Side-chain replacements in a minibinder against a Helicobacter DUF3240 family protein

The starting design is a 65-residue minibinder that lays its first and third helices against an acidic helix and the adjoining loop of a DUF3240 family protein from Helicobacter. Every structure here is computed, and every statement about binding rests on a prediction rather than a measurement.

The target sequence, possibly one domain of the protein, is: MVFLDIYAPARLVDRLTDYLLEQGYSDFYLSPCFQYSAASLLKSPKEQVSGRKDYAHLRLCLLEDNARALAQEIKARCVPSALYLIPVTTL

The starting binder is: GVDLSKMNLKEAFKFGMTRMRARDISRGEAEDFIRQSRALARSQPQNAAVYEYLVMKLQRFLASQ

Modelled complex:
Amino acid sequence: MVFLDIYAPARLVDRLTDYLLEQGYSDFYLSPCFQYSAASLLKSPKEQVSGRKDYAHLRLCLLEDNARALAQEIKARCVPSALYLIPVTTL
Amino acid sequence: GVDLSKMNLKEAFKFGMTRMRARDISRGEAEDFIRQSRALARSQPQNAAVYEYLVMKLQRFLASQ
């Protein structure tokens, strides 16, 4: 078993949640969080943006092969910020 | 009309989302799907969170009319 950990901007949470449920993944955790980034250098004429960003963390517990396949689908459909597989032992 | 109880959880959720995205659902149909989803949440406690989420999506769709 692995955790599939997904970090994404808060604005994408509904899209991710809807997608997971449409694919039959109905058992996951969602936690709001912040992302700190030192590399938010904007060259646009509008302005530089600094500070923390509203993010979310989604976590599923899946068989590793299923987690890898789902991660590939998420990458293809959403602009992911980060995806991690974390080996776990369930009791 | 459409009977959500004849679908599994994945089918029911996908059907409702597809109908809303296509705007192929009347107010009366959306209200009927809300009633059915609430009944399914009560009769299937293991799936209640997803059916309640579908109710919320349908309510938001109706409010955006």

On the binder's first helix, Lys10 lies against the target's Gln23 and Gly24, Phe13 covers Asp18, Leu21 and Glu22, Met17 touches Asp18, and Arg21 forms a salt bridge with Glu22. On its third helix, Val50 meets the target's Leu21, while Tyr53 rests on Thr17 and Leu21 and hydrogen-bonds to Asp18. The binder's Lys57 and Arg60 pair with Asp18 and Asp14, respectively. Each trial makes one replacement in the current lead, the best design so far, which is initially this one.

If the binder undergoes Arg21→Met in the first trial, its complex with the target is predicted to form far less readily. Arginine pairs with the target's Glu22, whereas the methionine variant cannot be placed reliably on the target. Methionine is long but neutral, which suggests that the charge matters here.

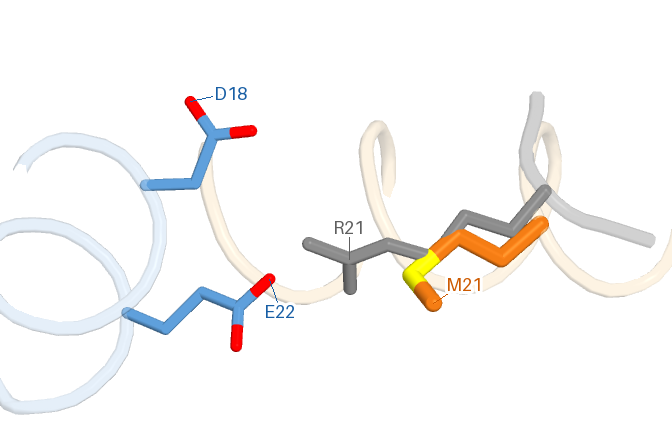
Arg21→Met near Asp18 and Glu22, with the old side chain in gray, the new one in orange and target residues in blue. Here and below, any dashes link polar atoms that lie close in one sampled model; the description keeps to bonds found in a majority of the models.

In simulations of the complex, the Lys57→Glu variant is predicted to bind far less favorably than the current lead. The salt bridge to the target's Asp18 gives way to an uncertain binding arrangement. A carboxylate facing an acidic helix would be expected to repel it.

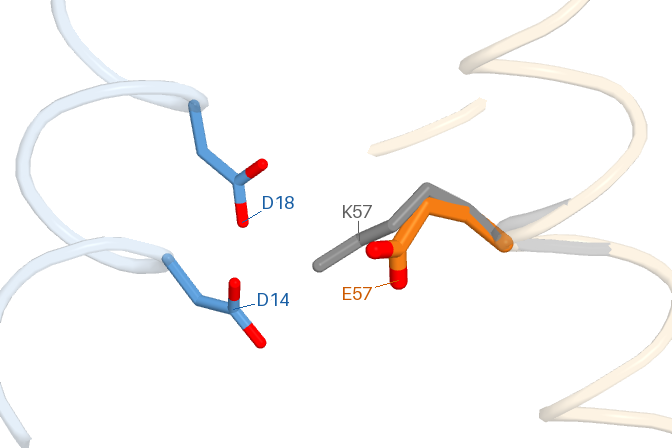
Lys57→Glu, laid onto the earlier design's pose, beside the target's Asp14 and Asp18.

The sequence containing Lys57→Met is predicted to bind much more loosely, and it too lacks a dependable pose. Methionine approximates the shape of lysine without repelling the target's Asp18, so losing the positive charge seems damaging in itself. The starting design remains the current lead.

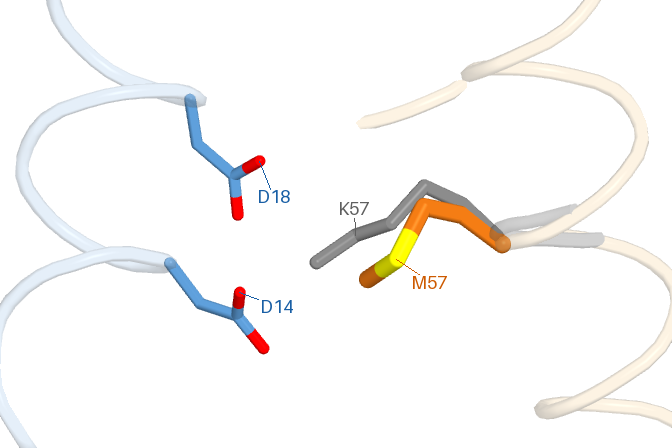
Lys57→Met, superimposed on the earlier design's pose, with the target's Asp14 and Asp18.

Lys10→Gln probably improves binding, according to the prediction. Glutamine keeps lysine's contacts with the target's Gln23 and Gly24 and adds a hydrogen bond to the backbone of Glu22. Carbonyl groups at the end of a helix often lack partners, and an amide is well suited to supply one. This variant becomes the current lead.

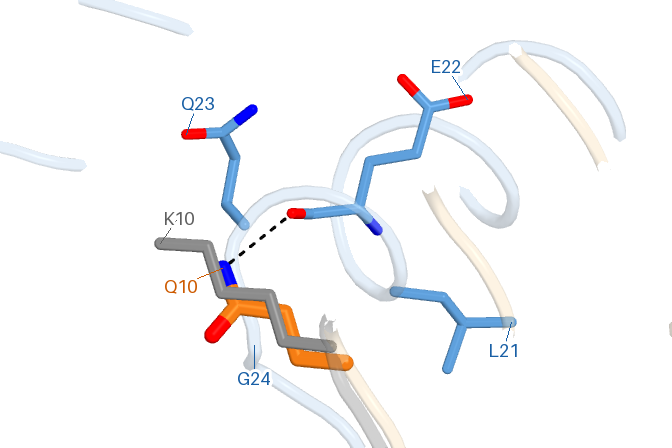
Lys10→Gln alongside the target's Leu21, Glu22, Gln23 and Gly24.

Leu9→Thr appears detrimental to predicted binding and is set aside. Leucine, on the first helix, only grazes the target's Ser26, and threonine makes no lasting contact. The binder's Gln10 gains packing against Glu22, but its Val50 loses contact with Leu21. The leucine may therefore matter indirectly, by helping to position the binder's helices.

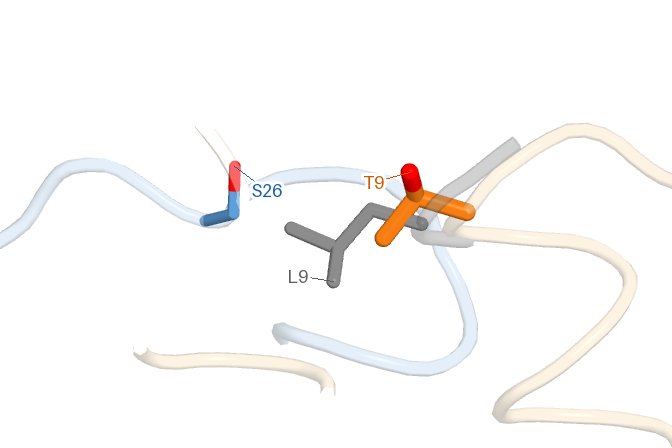
Leu9→Thr near the target's Ser26.

Val50→Leu is expected to weaken the complex greatly, so valine stays. Both residues touch the target's Leu21, but with leucine the binder's Tyr53 loses contact with Thr17, while Gln10 gains packing against Glu22. The larger side chain may disturb the seating of the third helix, although these modest shifts do not fully explain so large a loss.

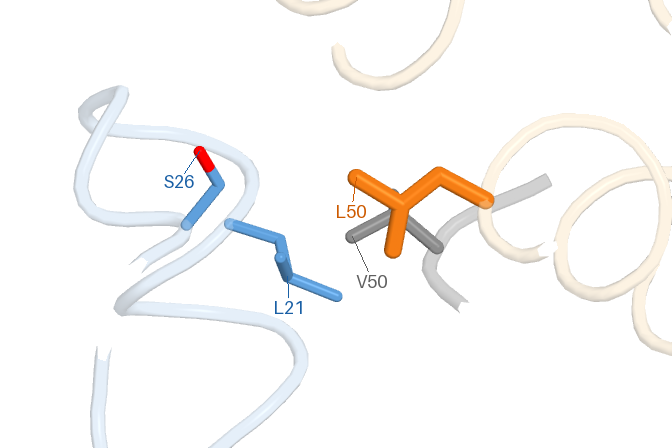
Val50→Leu with the target's Leu21 and Ser26.

If the binder undergoes Met17→Ala, the complex is predicted to form about as readily as before. In the current lead, methionine only brushes the target's Asp18 and Glu22, and alanine still brushes Glu22. The binder's Lys14 and Lys57 gain packing against Glu22 and Asp18, respectively. Methionine seems to contribute little, but with no clear gain it is retained.

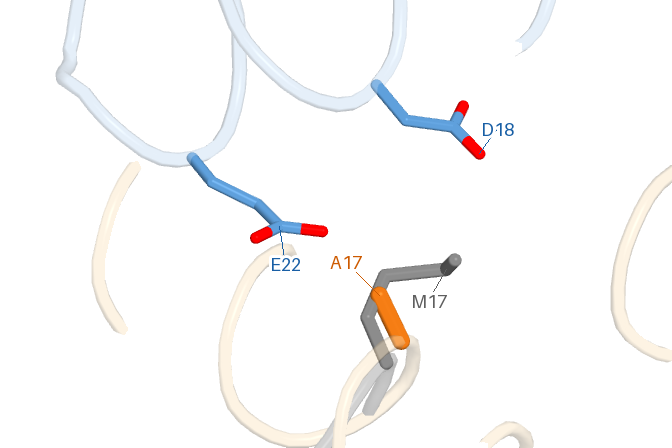
Met17→Ala near the target's Asp18 and Glu22.

In simulations, the Phe13→Ala variant is computed to bind far less favorably than the current lead. The ring spans the target's Asp18, Leu21 and Glu22, and without it no convincing complex emerges. A methyl group presumably leaves a gap in the middle of the interface.

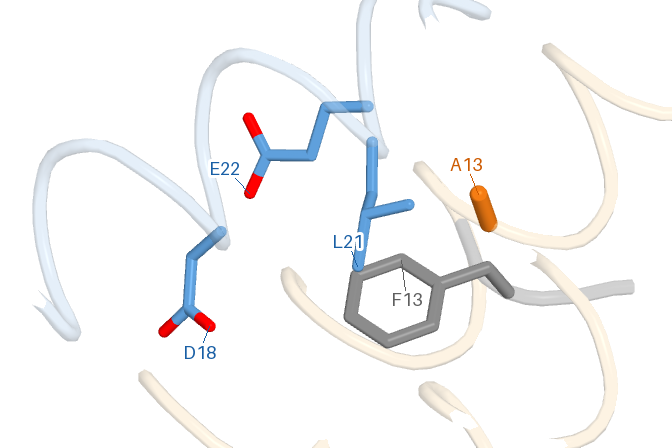
Phe13→Ala facing the target's Asp18, Leu21 and Glu22.

The sequence containing Phe13→Arg is predicted to bind much more loosely, with no well-defined placement on the target. Arginine might seem a match for the target's Asp18 and Glu22, but phenylalanine also covers Leu21. Together with the alanine result, this points to a need for a broad nonpolar surface, and phenylalanine stays.

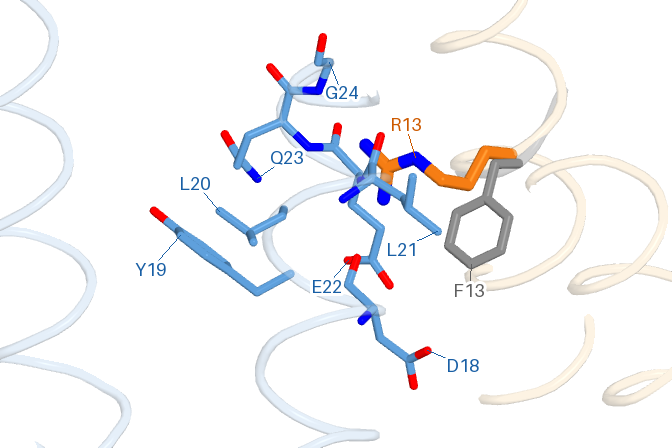
Phe13→Arg, laid onto the earlier design's pose, against target residues Asp18 through Gly24.

Lys57→His probably impairs binding severely, as modelled, and is discarded. Lysine reaches the target's Asp18 with a full positive charge, while the histidine variant finds no reliable pose. Histidine is shorter and mostly uncharged at neutral pH, so it is unlikely to reproduce that salt bridge.

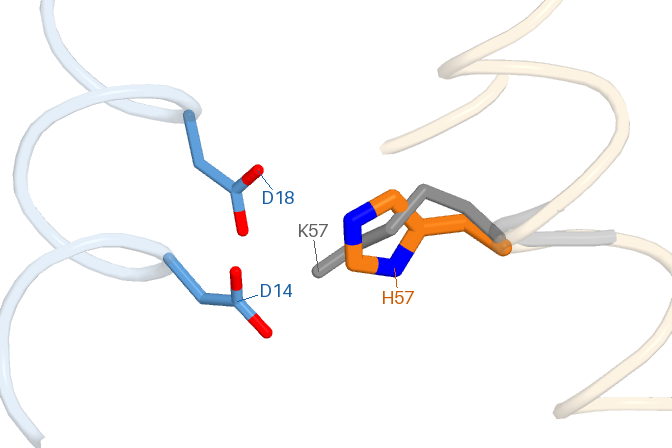
Lys57→His, overlaid on the earlier design's pose, near the target's Asp14 and Asp18.

Met17→Arg appears detrimental to computed binding and is not kept. Arginine turns methionine's faint contacts into a salt bridge with the target's Asp18. The binder's Arg21 also gains a bridge to Asp18, Lys57 gains one to Asp14, and Lys14 packs against Glu22. These additions do not explain the loss, though crowding of positive charges around Asp18 is one possibility.

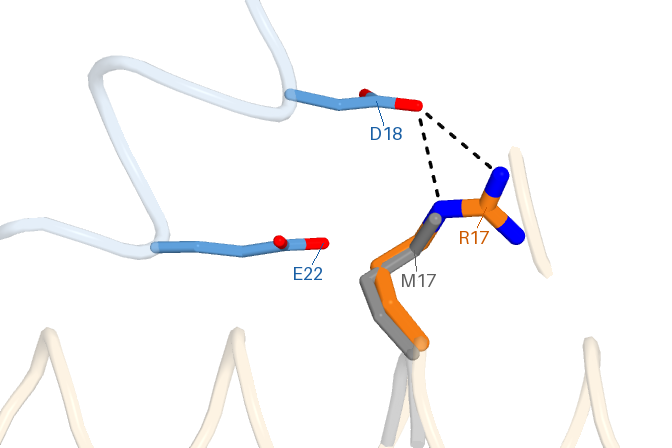
Met17→Arg beside the target's Asp18 and Glu22.

Tyr53→Phe is expected to weaken the complex greatly. Removing the hydroxyl preserves contact with the target's Leu21 but forfeits both the hydrogen bond to Asp18 and the packing against Thr17. The polar tip thus seems essential to what tyrosine contributes, and the current lead stands.

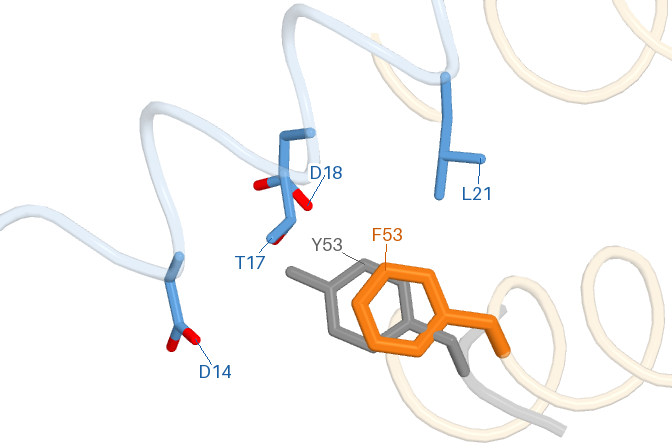
Tyr53→Phe with the target's Asp14, Thr17, Asp18 and Leu21.

If the binder undergoes Gln10→Leu, the complex is predicted to form far less readily. Leucine still touches the target's Gly24 but loses Gln23 and cannot hydrogen-bond to the backbone of Glu22. Since glutamine also outperforms lysine, this position seems to favor a polar group that fits the end of the target helix. Glutamine is retained.

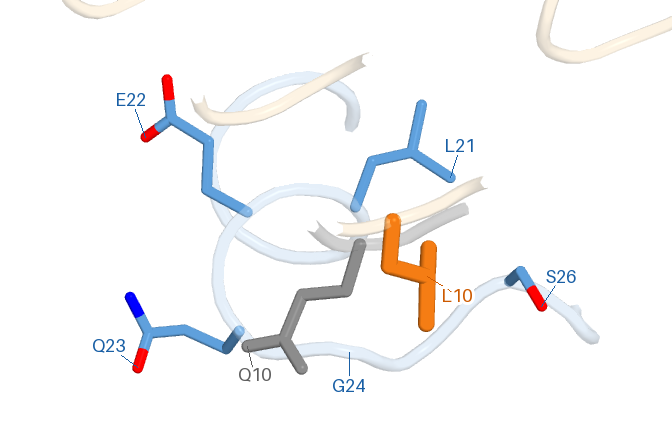
Gln10→Leu near the target's Leu21, Glu22, Gln23, Gly24 and Ser26.

In simulations, the Arg60→Phe variant is predicted to bind less favorably than the current lead, and arginine stays. The salt bridge with the target's Asp14 disappears, and the ring finds no stable contact in its place. The penalty is smaller than for removing the charge at binder positions 21 or 57, consistent with a more peripheral role.

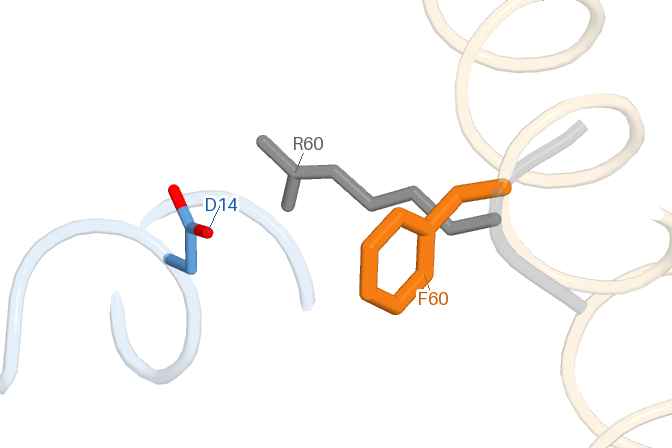
Arg60→Phe near the target's Asp14.

The sequence containing Tyr53→Gln is predicted to bind more loosely and is not adopted. Glutamine only skims the target's Asp18 and Leu21, without tyrosine's hydrogen bond or its contact with Thr17, although the binder's Met17 gains packing against Glu22. Polarity alone seems insufficient, perhaps because the side chain must also reach its partner.

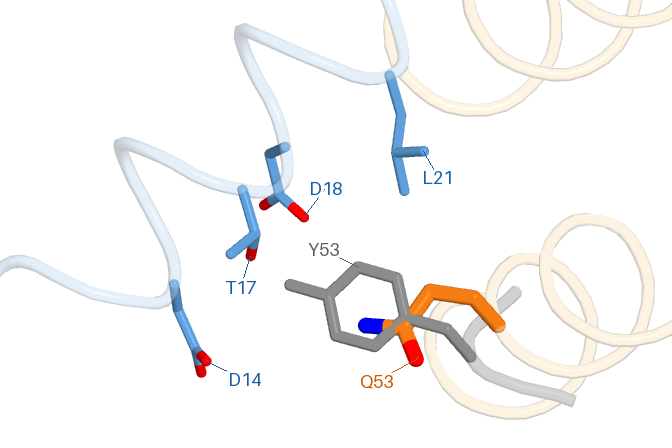
Tyr53→Gln facing the target's Asp14, Thr17, Asp18 and Leu21.

Tyr53→Arg probably improves binding, according to the prediction. Arginine gives up the target's Leu21 but keeps Thr17, forms salt bridges with Asp14 and Asp18, and hydrogen-bonds to the backbone of Asp14. The binder's Lys14 also gains packing against Glu22, and Met17 against Asp18 and Glu22. A long side chain with a charged, hydrogen-donating tip plausibly suits aspartates one helical turn apart. This variant becomes the current lead, carrying Gln10 with it.

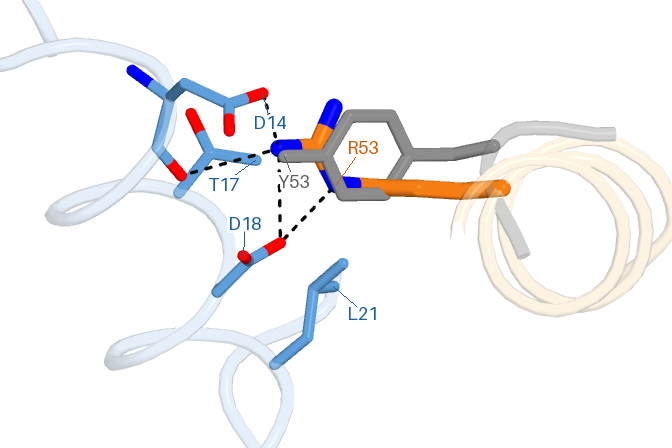
Tyr53→Arg beside the target's Asp14, Thr17, Asp18 and Leu21.

Lys57→Arg appears detrimental to predicted binding, despite preserving the charge. In the current lead, lysine bridges both Asp14 and Asp18 of the target, whereas arginine pairs only with Asp18. The compact tip of lysine may fit better beside the binder's Arg53, and it is retained.

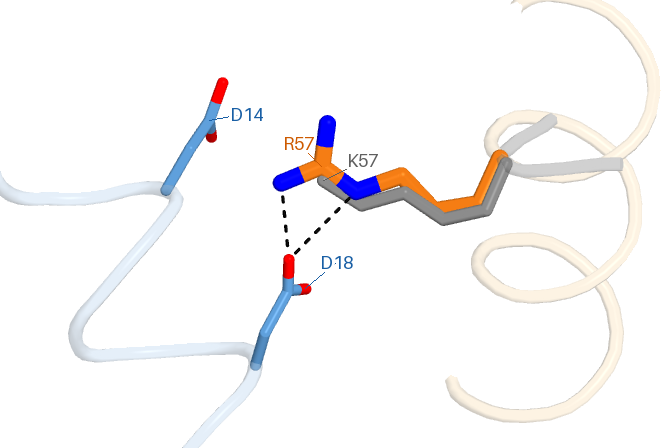
Lys57→Arg with the target's Asp14 and Asp18.

Arg53→Leu is expected to weaken the complex greatly and is discarded. Arginine's salt bridges, backbone hydrogen bond and contact with the target's Thr17 give way to glancing contacts with Asp18 and Leu21. The binder's Lys57 also loses its bridge to Asp14. As with phenylalanine, a nonpolar side chain apparently cannot serve this acidic surface.

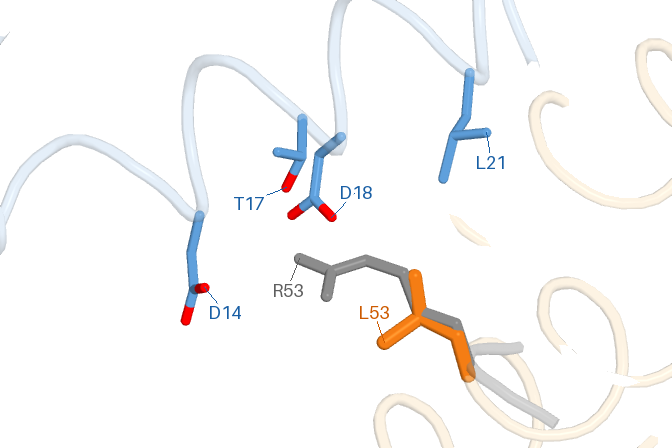
Arg53→Leu near the target's Asp14, Thr17, Asp18 and Leu21.

If the binder undergoes Phe13→Arg, now with Arg53 present, the complex is again predicted to form far less readily. The ring's contacts with the target's Asp18, Leu21 and Glu22 are replaced by no trustworthy arrangement. The added salt bridges on the third helix do not appear to make the ring dispensable, and it stays.

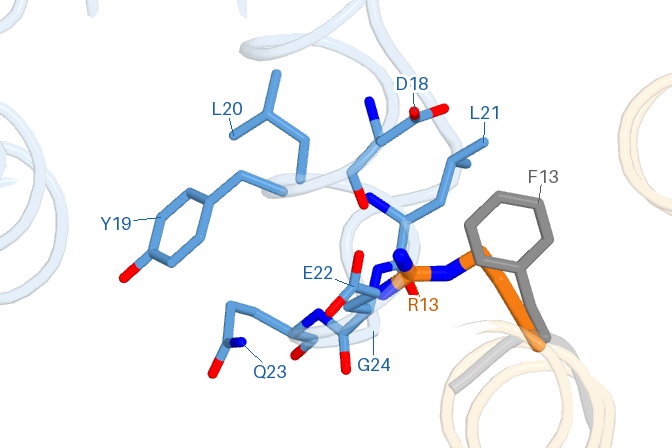
Phe13→Arg, placed on the earlier design's pose, alongside target residues Asp18 through Gly24.

The best design overall combines Lys10→Gln and Tyr53→Arg. It is predicted to bind far better than the starting design, and its interface is modelled with confidence.

Its sequence is: GVDLSKMNLQEAFKFGMTRMRARDISRGEAEDFIRQSRALARSQPQNAAVYERLVMKLQRFLASQ

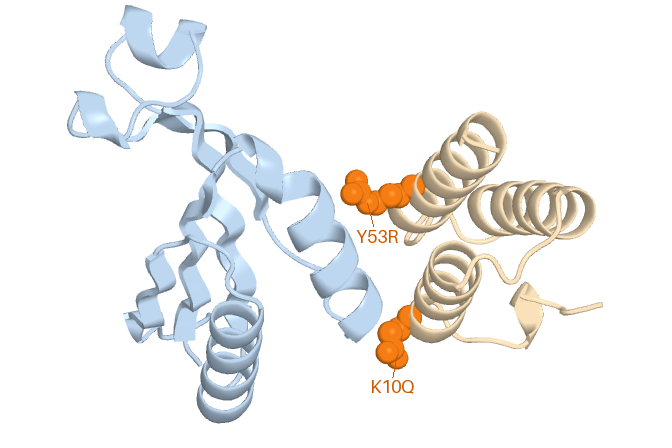
The whole final complex, with the target in pale blue, the binder in pale orange and the side chains that differ from the start as orange spheres.

For this target, the predictions favor a nonpolar center flanked by well-placed polar and positive groups. On the binder, Phe13 supplies the broad ring over the target's Asp18, Leu21 and Glu22, and the compact Val50 fits against Leu21. Arg53 and Lys57 share the target's Asp14 and Asp18, Arg21 pairs with Glu22, and Gln10 offers an amide to the Glu22 backbone. The binder's Leu9 and Arg60 are worth keeping, although neither makes a firm contact in the final model, while position 17 tolerates alanine.

The predictions disfavor neutral or acidic residues at binder position 57, loss of the charge at 21, nonpolar side chains at 10 or 53, a larger residue at 50 and removal of the ring at 13. They also disfavor arginine at 13, 17 and 57, so positive charge appears to help against this acidic helix only where the side chain fits.